# Side-chain swaps in a nanobody against a DUF424 family protein

The target is a DUF424 family protein from Candidatus Thermoplasmatota: MNQEGGDTVSQAKKICIKMYVVGNEIMVAACDAELVGKTLKDGDINFKVSKDFYYDIQGDMKMLEEHLQKATIANLVGERCVKCGVEMGLIMEENILIIDGVPHAQFALMI

Our starting nanobody, numbered sequentially along its chain: QVQLQESGGGLVQPGGSLTLSCAASGYTYSIFAMGWFRQAPGKENEGVAAIITFDGRTTYADSVKGRFTISRDNAKDTVYLRMNSLKPEDTAIYYCASITWESVPEGKYDYWGQGTQVTVSS

Modelled complex:
């Protein structure tokens, strides 16, 4: 008997995404789903992974990739989100910041 | 919380040059862009130049294009406004401002410096 037949578990949805259209820009904010609403501590600085900023939908890694293909700017938090950006060639590893053990990275497309 | 501190204002003759600085401190990870605004007596506040902190892309008001240059140092926490070919109409209080990622959709600059006076007179 397969309990995961679609009734109660969404095991494919490991990230939170919010997309914004700002003038001619498409901005994507995304974070690993377990991080939403949490505060990451870096010395005296508290970085809140704001639900209002990062969460409109919860999705899988394919959905994240599709959103990042459209994005002209992005803000990514978490190992899964940042790794996706690195594998797509959008994030350079030397530009990844680690906050409370969590990767954080940003990109904008250069024309 | 971000704090902004301007410096470099002063009196200069028409045709002269001046460089303003703005140092950011506090939680600078939240900053999406920094920019300069100015307010002349009896006028509304107007945007002058802005720079996106993580990639260096810039924008300028039409009235200053070709004369002003916004830039950022290697530390990424200080921006500069180099002003060349200054005119009397550039006389204003110049404010540094920053916009956080969370405020980008609303276009709202969240943090402001106290301003620095630039006076261009013969």
């Amino acid at each position: 008997m397969n309990q995961e037949g679609g009734d109660t578990v969404s095991q494919a949805k490991k990230i939170c995404i919010k997309m914004y259209v700002v003038g001619n820009e498409i901005m994507v904010a995304a974070c690993d789903a377990e991080l939403v609403g949490k505060t990451l501590k870096d010395g005296d600085i508290n970085f809140k992974v704001s639900k209002d900023f990062y969460y409109d939908i919860q999705g899988d890694m394919k959905m994240l990739e599709e959103h990042l293909q459209k994005a002209t700017i992005a803000n990514l938090v978490g190992e899964r989100c940042v790794k996706c950006g690195v594998e797509m060639g959008l994030i350079m590893e030397e530009n990844i910041l680690i906050i409370d053990g969590v990767p954080h990275a940003q990109f904008a497309l250069m024309i | 919380q971000v704090q902004l501190q301007e410096s470099g204002g002063g009196l200069v003759q028409p045709g002269g040059s001046l460089t303003l600085s703005c140092a950011a401190s506090g939680y600078t990870y939240s900053i999406f862009a920094m920019g300069w605004f100015r307010q002349a007596p009896g006028k509304e506040n107007e945007g002058v130049a802005a720079i996106i902190t993580f990639d260096g892309r810039t924008t300028y008001a039409d009235s200053v294009k070709g004369r002003f240059t916004i830039s950022r140092d290697n530390a990424k926490d200080t921006v500069y406004l180099r002003m060349n070919s200054l005119k009397p109409e550039d006389t204003a209080i110049y404010y540094c401002a920053s916009i956080t990622w969370e405020s980008v959709p609303e276009g709202k600059y969240d943090y402001w410096g106290q301003g620095t006076q630039v006076t261009v007179s013969s």

Every structure and outcome here is computed, so each verdict rests on prediction rather than measurement.

## Step 1: Trp101→Asn

Versus the starting design, the Trp101→Asn variant is probably a far weaker binder. This CDR3 tryptophan lies against the target's Met27, Phe53, Ala74, Asn75 and Gln106. With asparagine, the nanobody can no longer be placed reliably, presumably because a small polar amide cannot cover the surface that the broad ring does. The starting sequence remains our working design.

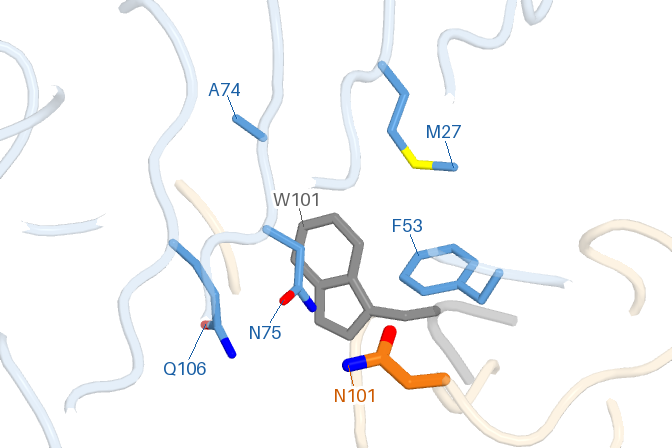
Trp101→Asn laid onto the earlier pose, with the old side chain gray, the new one orange, and target Met27, Phe53, Ala74, Asn75 and Gln106 blue. Dashes in these pictures mark polar contacts in a single prediction; only those that persist from model to model count as bonds in the text.

## Step 2: Pro105→Ser

For Pro105→Ser, we compute weaker binding to the target. The proline, also in CDR3, touches the target's Tyr20 and Met27, whereas serine reaches only Tyr20. The lost nonpolar contact may be the cost, and a looser loop could add to it. We keep proline.

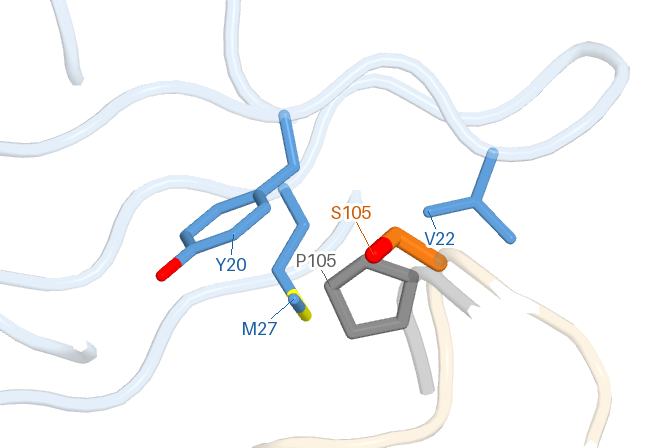
Pro105→Ser beside target Tyr20, Val22 and Met27.

## Step 3: Phe54→Tyr and Glu102→Met

Once Phe54→Tyr and Glu102→Met are introduced, the predicted interaction weakens sharply. Phe54, in CDR2, rests on the target's Phe107 and Ala108, while Glu102, in CDR3, leans on the target's Phe53. We have added a hydroxyl and removed a charge, and no dependable pose remains to tell us which matters. Both swaps are dropped.

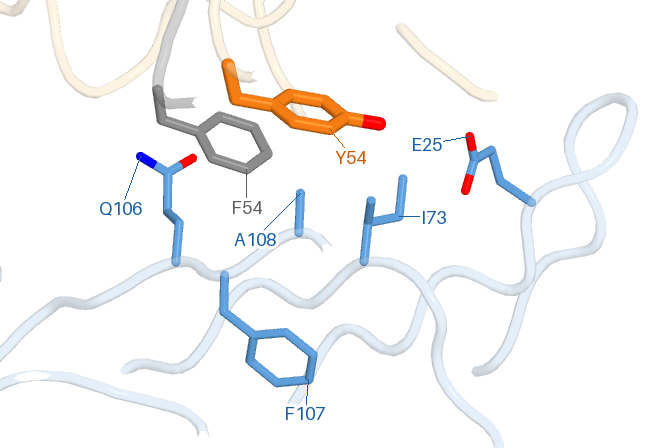
Phe54→Tyr with target residues including Gln106, Phe107 and Ala108.

## Step 4: Arg57→Asp and Glu102→Ala

Against the working design, the variant with Arg57→Asp and Glu102→Ala is expected to bind far more weakly. Arg57, in CDR2, forms a salt bridge with the target's Glu25, which aspartate cannot do, and alanine offers less surface to the target's Phe53. The variant's placement is uncertain and either swap could be responsible, so we keep neither.

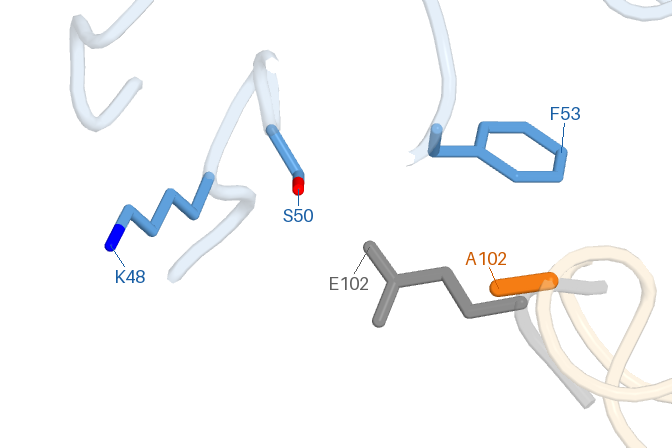
Glu102→Ala near target Lys48, Ser50 and Phe53.

## Step 5: Tyr27→Glu

For Tyr27→Glu, computed binding is much tighter. This CDR1 tyrosine lies on the target's Ile45 and Phe47. Glutamate instead meets the target's Asn46 and Lys48, forming a salt bridge with the lysine. Notice that the binder's Tyr29 now settles against Ile45 and Phe47, as well as the target's Asp42.

So we seem to gain a charge pair while the hydrophobic patch stays covered. The improvement comes even though the binder's Arg57 loses its bridge to Glu25 and its Asp55 eases off the target's Ala108. This becomes the working design.

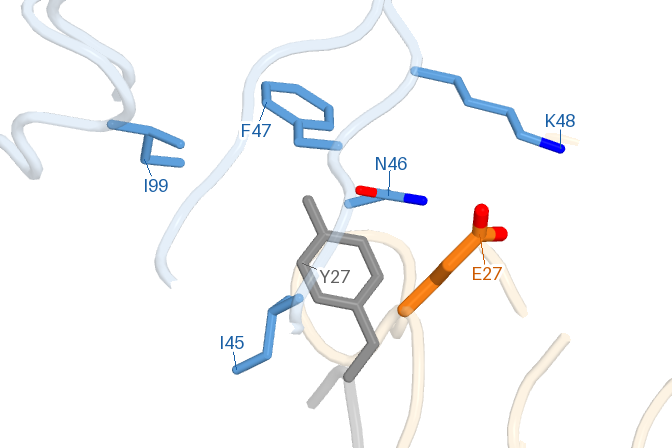
Tyr27→Glu among target Ile45, Asn46, Phe47 and Lys48.

## Step 6: Tyr29→Gly and Phe32→Leu

With Tyr29→Gly and Phe32→Leu in place, the modelled interaction weakens greatly. Tyr29 hydrogen-bonds to the target's Asp42 and nestles among its Ile45, Phe47, Leu97 and Ile99, while Phe32 only grazes the target's Ile73. The variant finds no convincing fit. Losing the tyrosine ring is the likelier cause, though the pair cannot establish that. We undo both.

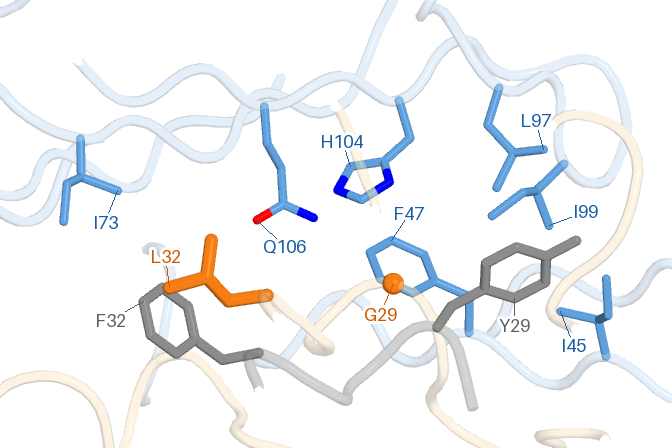
Tyr29→Gly and Phe32→Leu with target Ile45, Phe47, Ile73, Leu97 and Ile99.

## Step 7: Phe54→Asn

Compared with the working design, Phe54→Asn probably gives a much weaker binder. The phenyl ring covers the target's Gln106, Phe107 and Ala108. Asparagine hydrogen-bonds to the backbone of Gln106 and Ala108, and the binder's Arg57 even regains its salt bridge. But the binder's Tyr29 lets go of the target's Asp42 and Ile99. The added polar contacts apparently cannot make up for the ring and the disturbed CDR1, so phenylalanine stays.

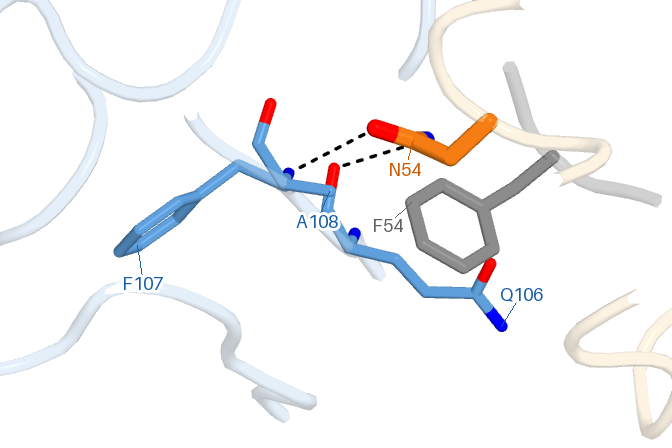
Phe54→Asn against target Gln106, Phe107 and Ala108.

## Step 8: Phe54→Tyr

For Phe54→Tyr on its own, we compute far weaker binding. Tyrosine hydrogen-bonds to the backbone of the target's Gln106 but gives up Ala108. Elsewhere, the binder's Tyr29 again loses the target's Asp42, and Trp101 gains a hydrogen bond to Gln106 while leaving the target's Ile73. An aromatic ring alone seems insufficient, and a polar group here may shift how the whole nanobody sits. We decline the swap.

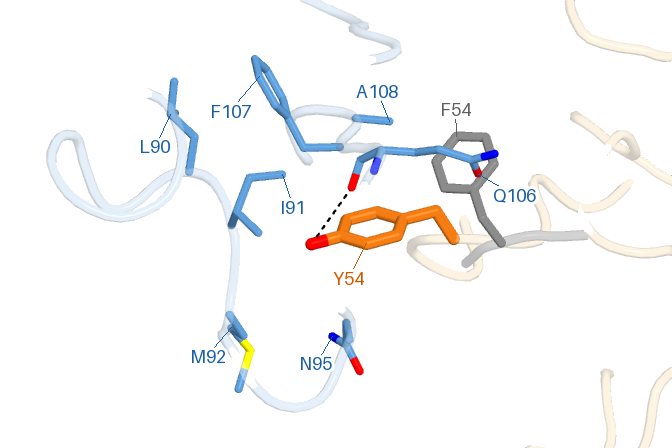
Phe54→Tyr with target residues including Asn95, Gln106, Phe107 and Ala108.

## Step 9: Gly26→Asp and Thr28→Ser

Once Gly26→Asp and Thr28→Ser go in, the predicted interaction persists essentially unaltered. Both original residues merely brush the target's Ile45, as does the new serine. Asp26 adds hydrogen bonding to the target's Asn46, including backbone to backbone. Perhaps such bonds at the rim only replace bonds to water. The working design is unchanged.

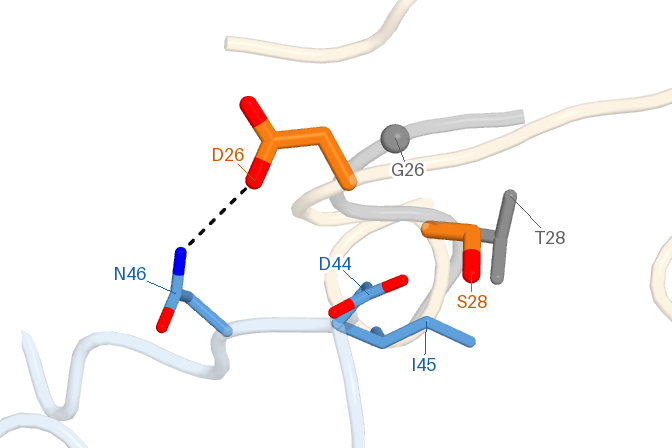
Gly26→Asp and Thr28→Ser beside target Asp44, Ile45 and Asn46.

## Step 10: Glu27→Pro and Pro105→Arg

Versus the working design, the variant with Glu27→Pro and Pro105→Arg is predicted to bind far more weakly. Proline cannot pair with the target's Lys48, and arginine brings a long, charged side chain to the largely nonpolar target patch of Tyr20, Val22 and Met27. Both are plausible causes, but we have no trustworthy structure to check. Neither is kept.

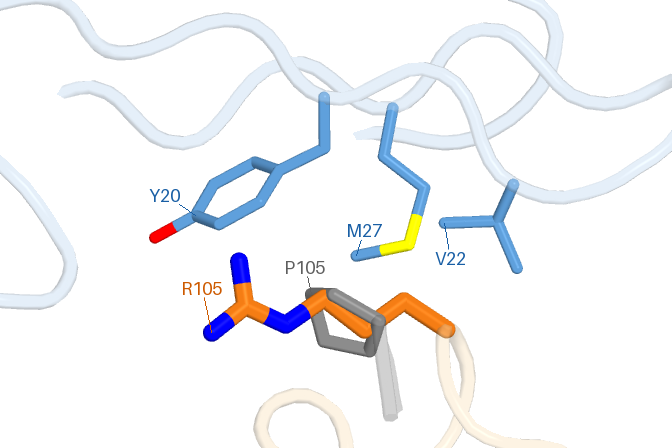
Pro105→Arg near target Tyr20, Val22 and Met27.

## Step 11: Arg57→Ser

The computed result for Arg57→Ser is much weaker binding. In the working design, Arg57 only skims the target's Ala108, Leu109, Met110 and Ile111, yet with serine the nanobody has no clear position on the target. Those light contacts do not explain so large a loss. Arginine stays.

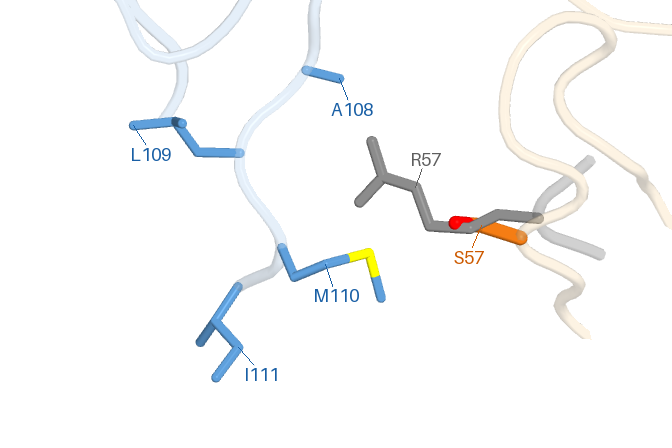
Arg57→Ser alongside target Ala108, Leu109, Met110 and Ile111.

## Step 12: Gly26→Arg and Glu27→Gly

When Gly26→Arg and Glu27→Gly are introduced, the modelled interaction weakens. Arg26 finds no lasting partner, and Gly27 makes only glancing contact with the target's Ile45. The salt bridge to the target's Lys48 is gone, which fits the lesson of step 5, although the arginine may contribute too. We set both aside.

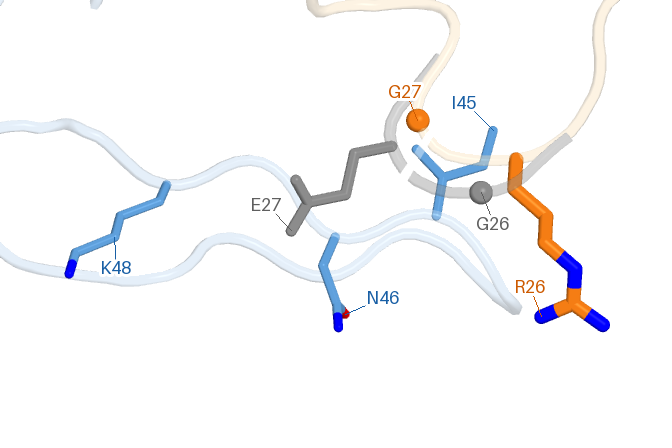
Glu27→Gly and Gly26→Arg with target Ile45, Asn46 and Lys48.

## Step 13: Gly26→Leu and Asp55→Lys

Next to the working design, the variant with Gly26→Leu and Asp55→Lys is probably the stronger binder. Leu26 only brushes the target's Ile45 and Asn46. In CDR2, Asp55 hardly reaches the target's Ala108, whereas lysine hydrogen-bonds to the backbone of Ala108 and Ile111 and lies along Ile111. The binder's Ile52 and Arg57 also close in on that last target residue.

The contacts point to lysine, with its longer reach and hydrogen-bond-donating tip, but neither swap is tested alone. We carry both forward.

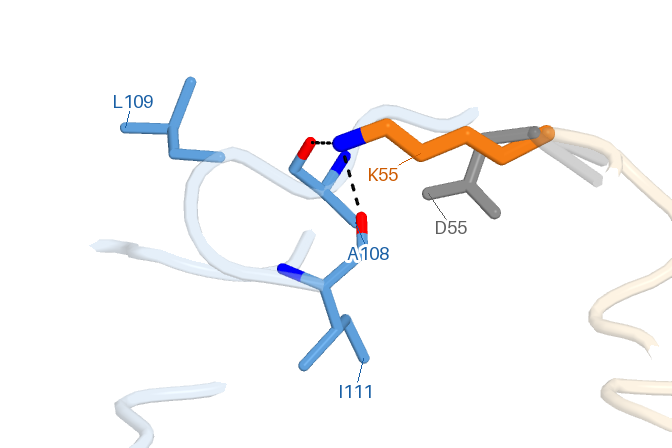
Asp55→Lys beside target Ala108, Leu109 and Ile111.

## Step 14: Tyr29→Lys and Phe54→Ile

For Tyr29→Lys with Phe54→Ile, we compute far weaker binding. Lys29 keeps the target's Leu97 and gains a backbone hydrogen bond to its Gln106, but abandons Asp42, Ile45, Phe47 and Ile99. Ile54 touches the same residues as phenylalanine, while the binder's Lys55 loses the target's Ile111. Uncovering the hydrophobic patch looks costly, though we cannot separate the two swaps. Both are discarded.

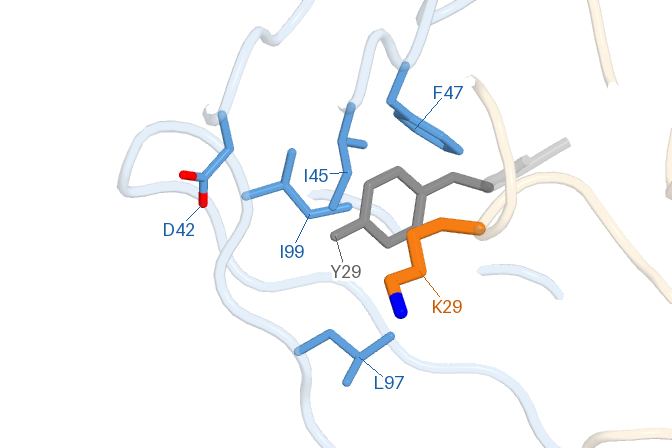
Tyr29→Lys among target Asp42, Ile45, Phe47, Leu97 and Ile99.

## Step 15: Lys55→Asn

After Lys55→Asn, the predicted interaction stays about the same. Asparagine retains only the hydrogen bond to the backbone of the target's Ile111. That suggests a positive charge is unnecessary here and a neutral donor can serve. With nothing gained, we stay with lysine.

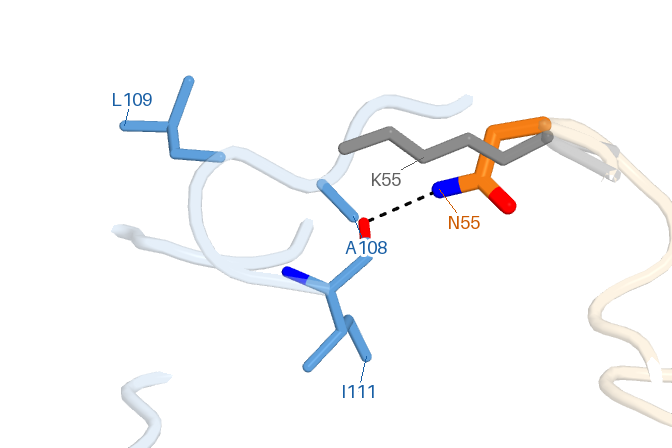
Lys55→Asn near target Ala108, Leu109 and Ile111.

## Step 16: Thr28→Glu and Pro105→Ala

Against the working design, the variant with Thr28→Glu and Pro105→Ala is expected to be a much weaker binder. Thr28 scarcely meets the target's Ile45, whereas Pro105 sits on its Tyr20, Val22 and Met27. No reliable complex emerges. Step 2 makes us suspect the lost proline, but the new charge could also matter, and we keep neither swap.

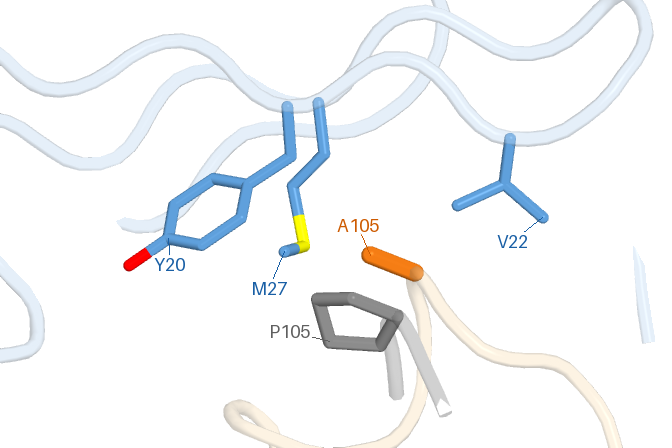
Pro105→Ala beside target Tyr20, Val22 and Met27.

## Gly26→Leu, Tyr27→Glu and Asp55→Lys together

The best design overall comes from step 13 and carries these three swaps. Its interface is modelled with confidence, and it is predicted to bind far better than the start.

Its sequence: QVQLQESGGGLVQPGGSLTLSCAASLETYSIFAMGWFRQAPGKENEGVAAIITFKGRTTYADSVKGRFTISRDNAKDTVYLRMNSLKPEDTAIYYCASITWESVPEGKYDYWGQGTQVTVSS

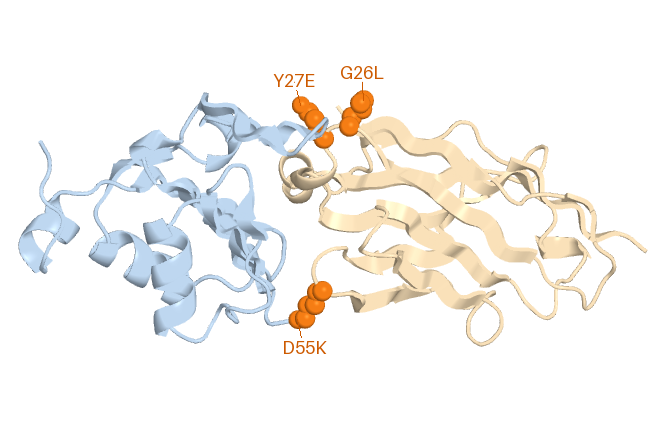
The whole final complex, target pale blue and binder pale orange, with the changed side chains Leu26, Glu27 and Lys55 as orange spheres.

So what does this target want? In CDR1, the predictions favor glutamate at 27, paired with the target's Lys48, and tyrosine at 29, covering the target's hydrophobic patch around Phe47 while bonding to Asp42. Position 26 seems more forgiving.

In CDR2, they favor phenylalanine at 54 and a hydrogen-bond donor, lysine or asparagine, at 55, facing the backbone of the target's Ile111. They also prefer arginine at 57, for reasons the contacts leave unclear.

In CDR3, they favor the broad ring of Trp101 and the compact, nonpolar Pro105, both meeting the target's Met27. Glu102 is never changed alone, so keeping it is simply the cautious choice.

They argue against small polar residues at 101 or 105, polar groups at 54, and trading nonpolar packing for extra hydrogen bonds.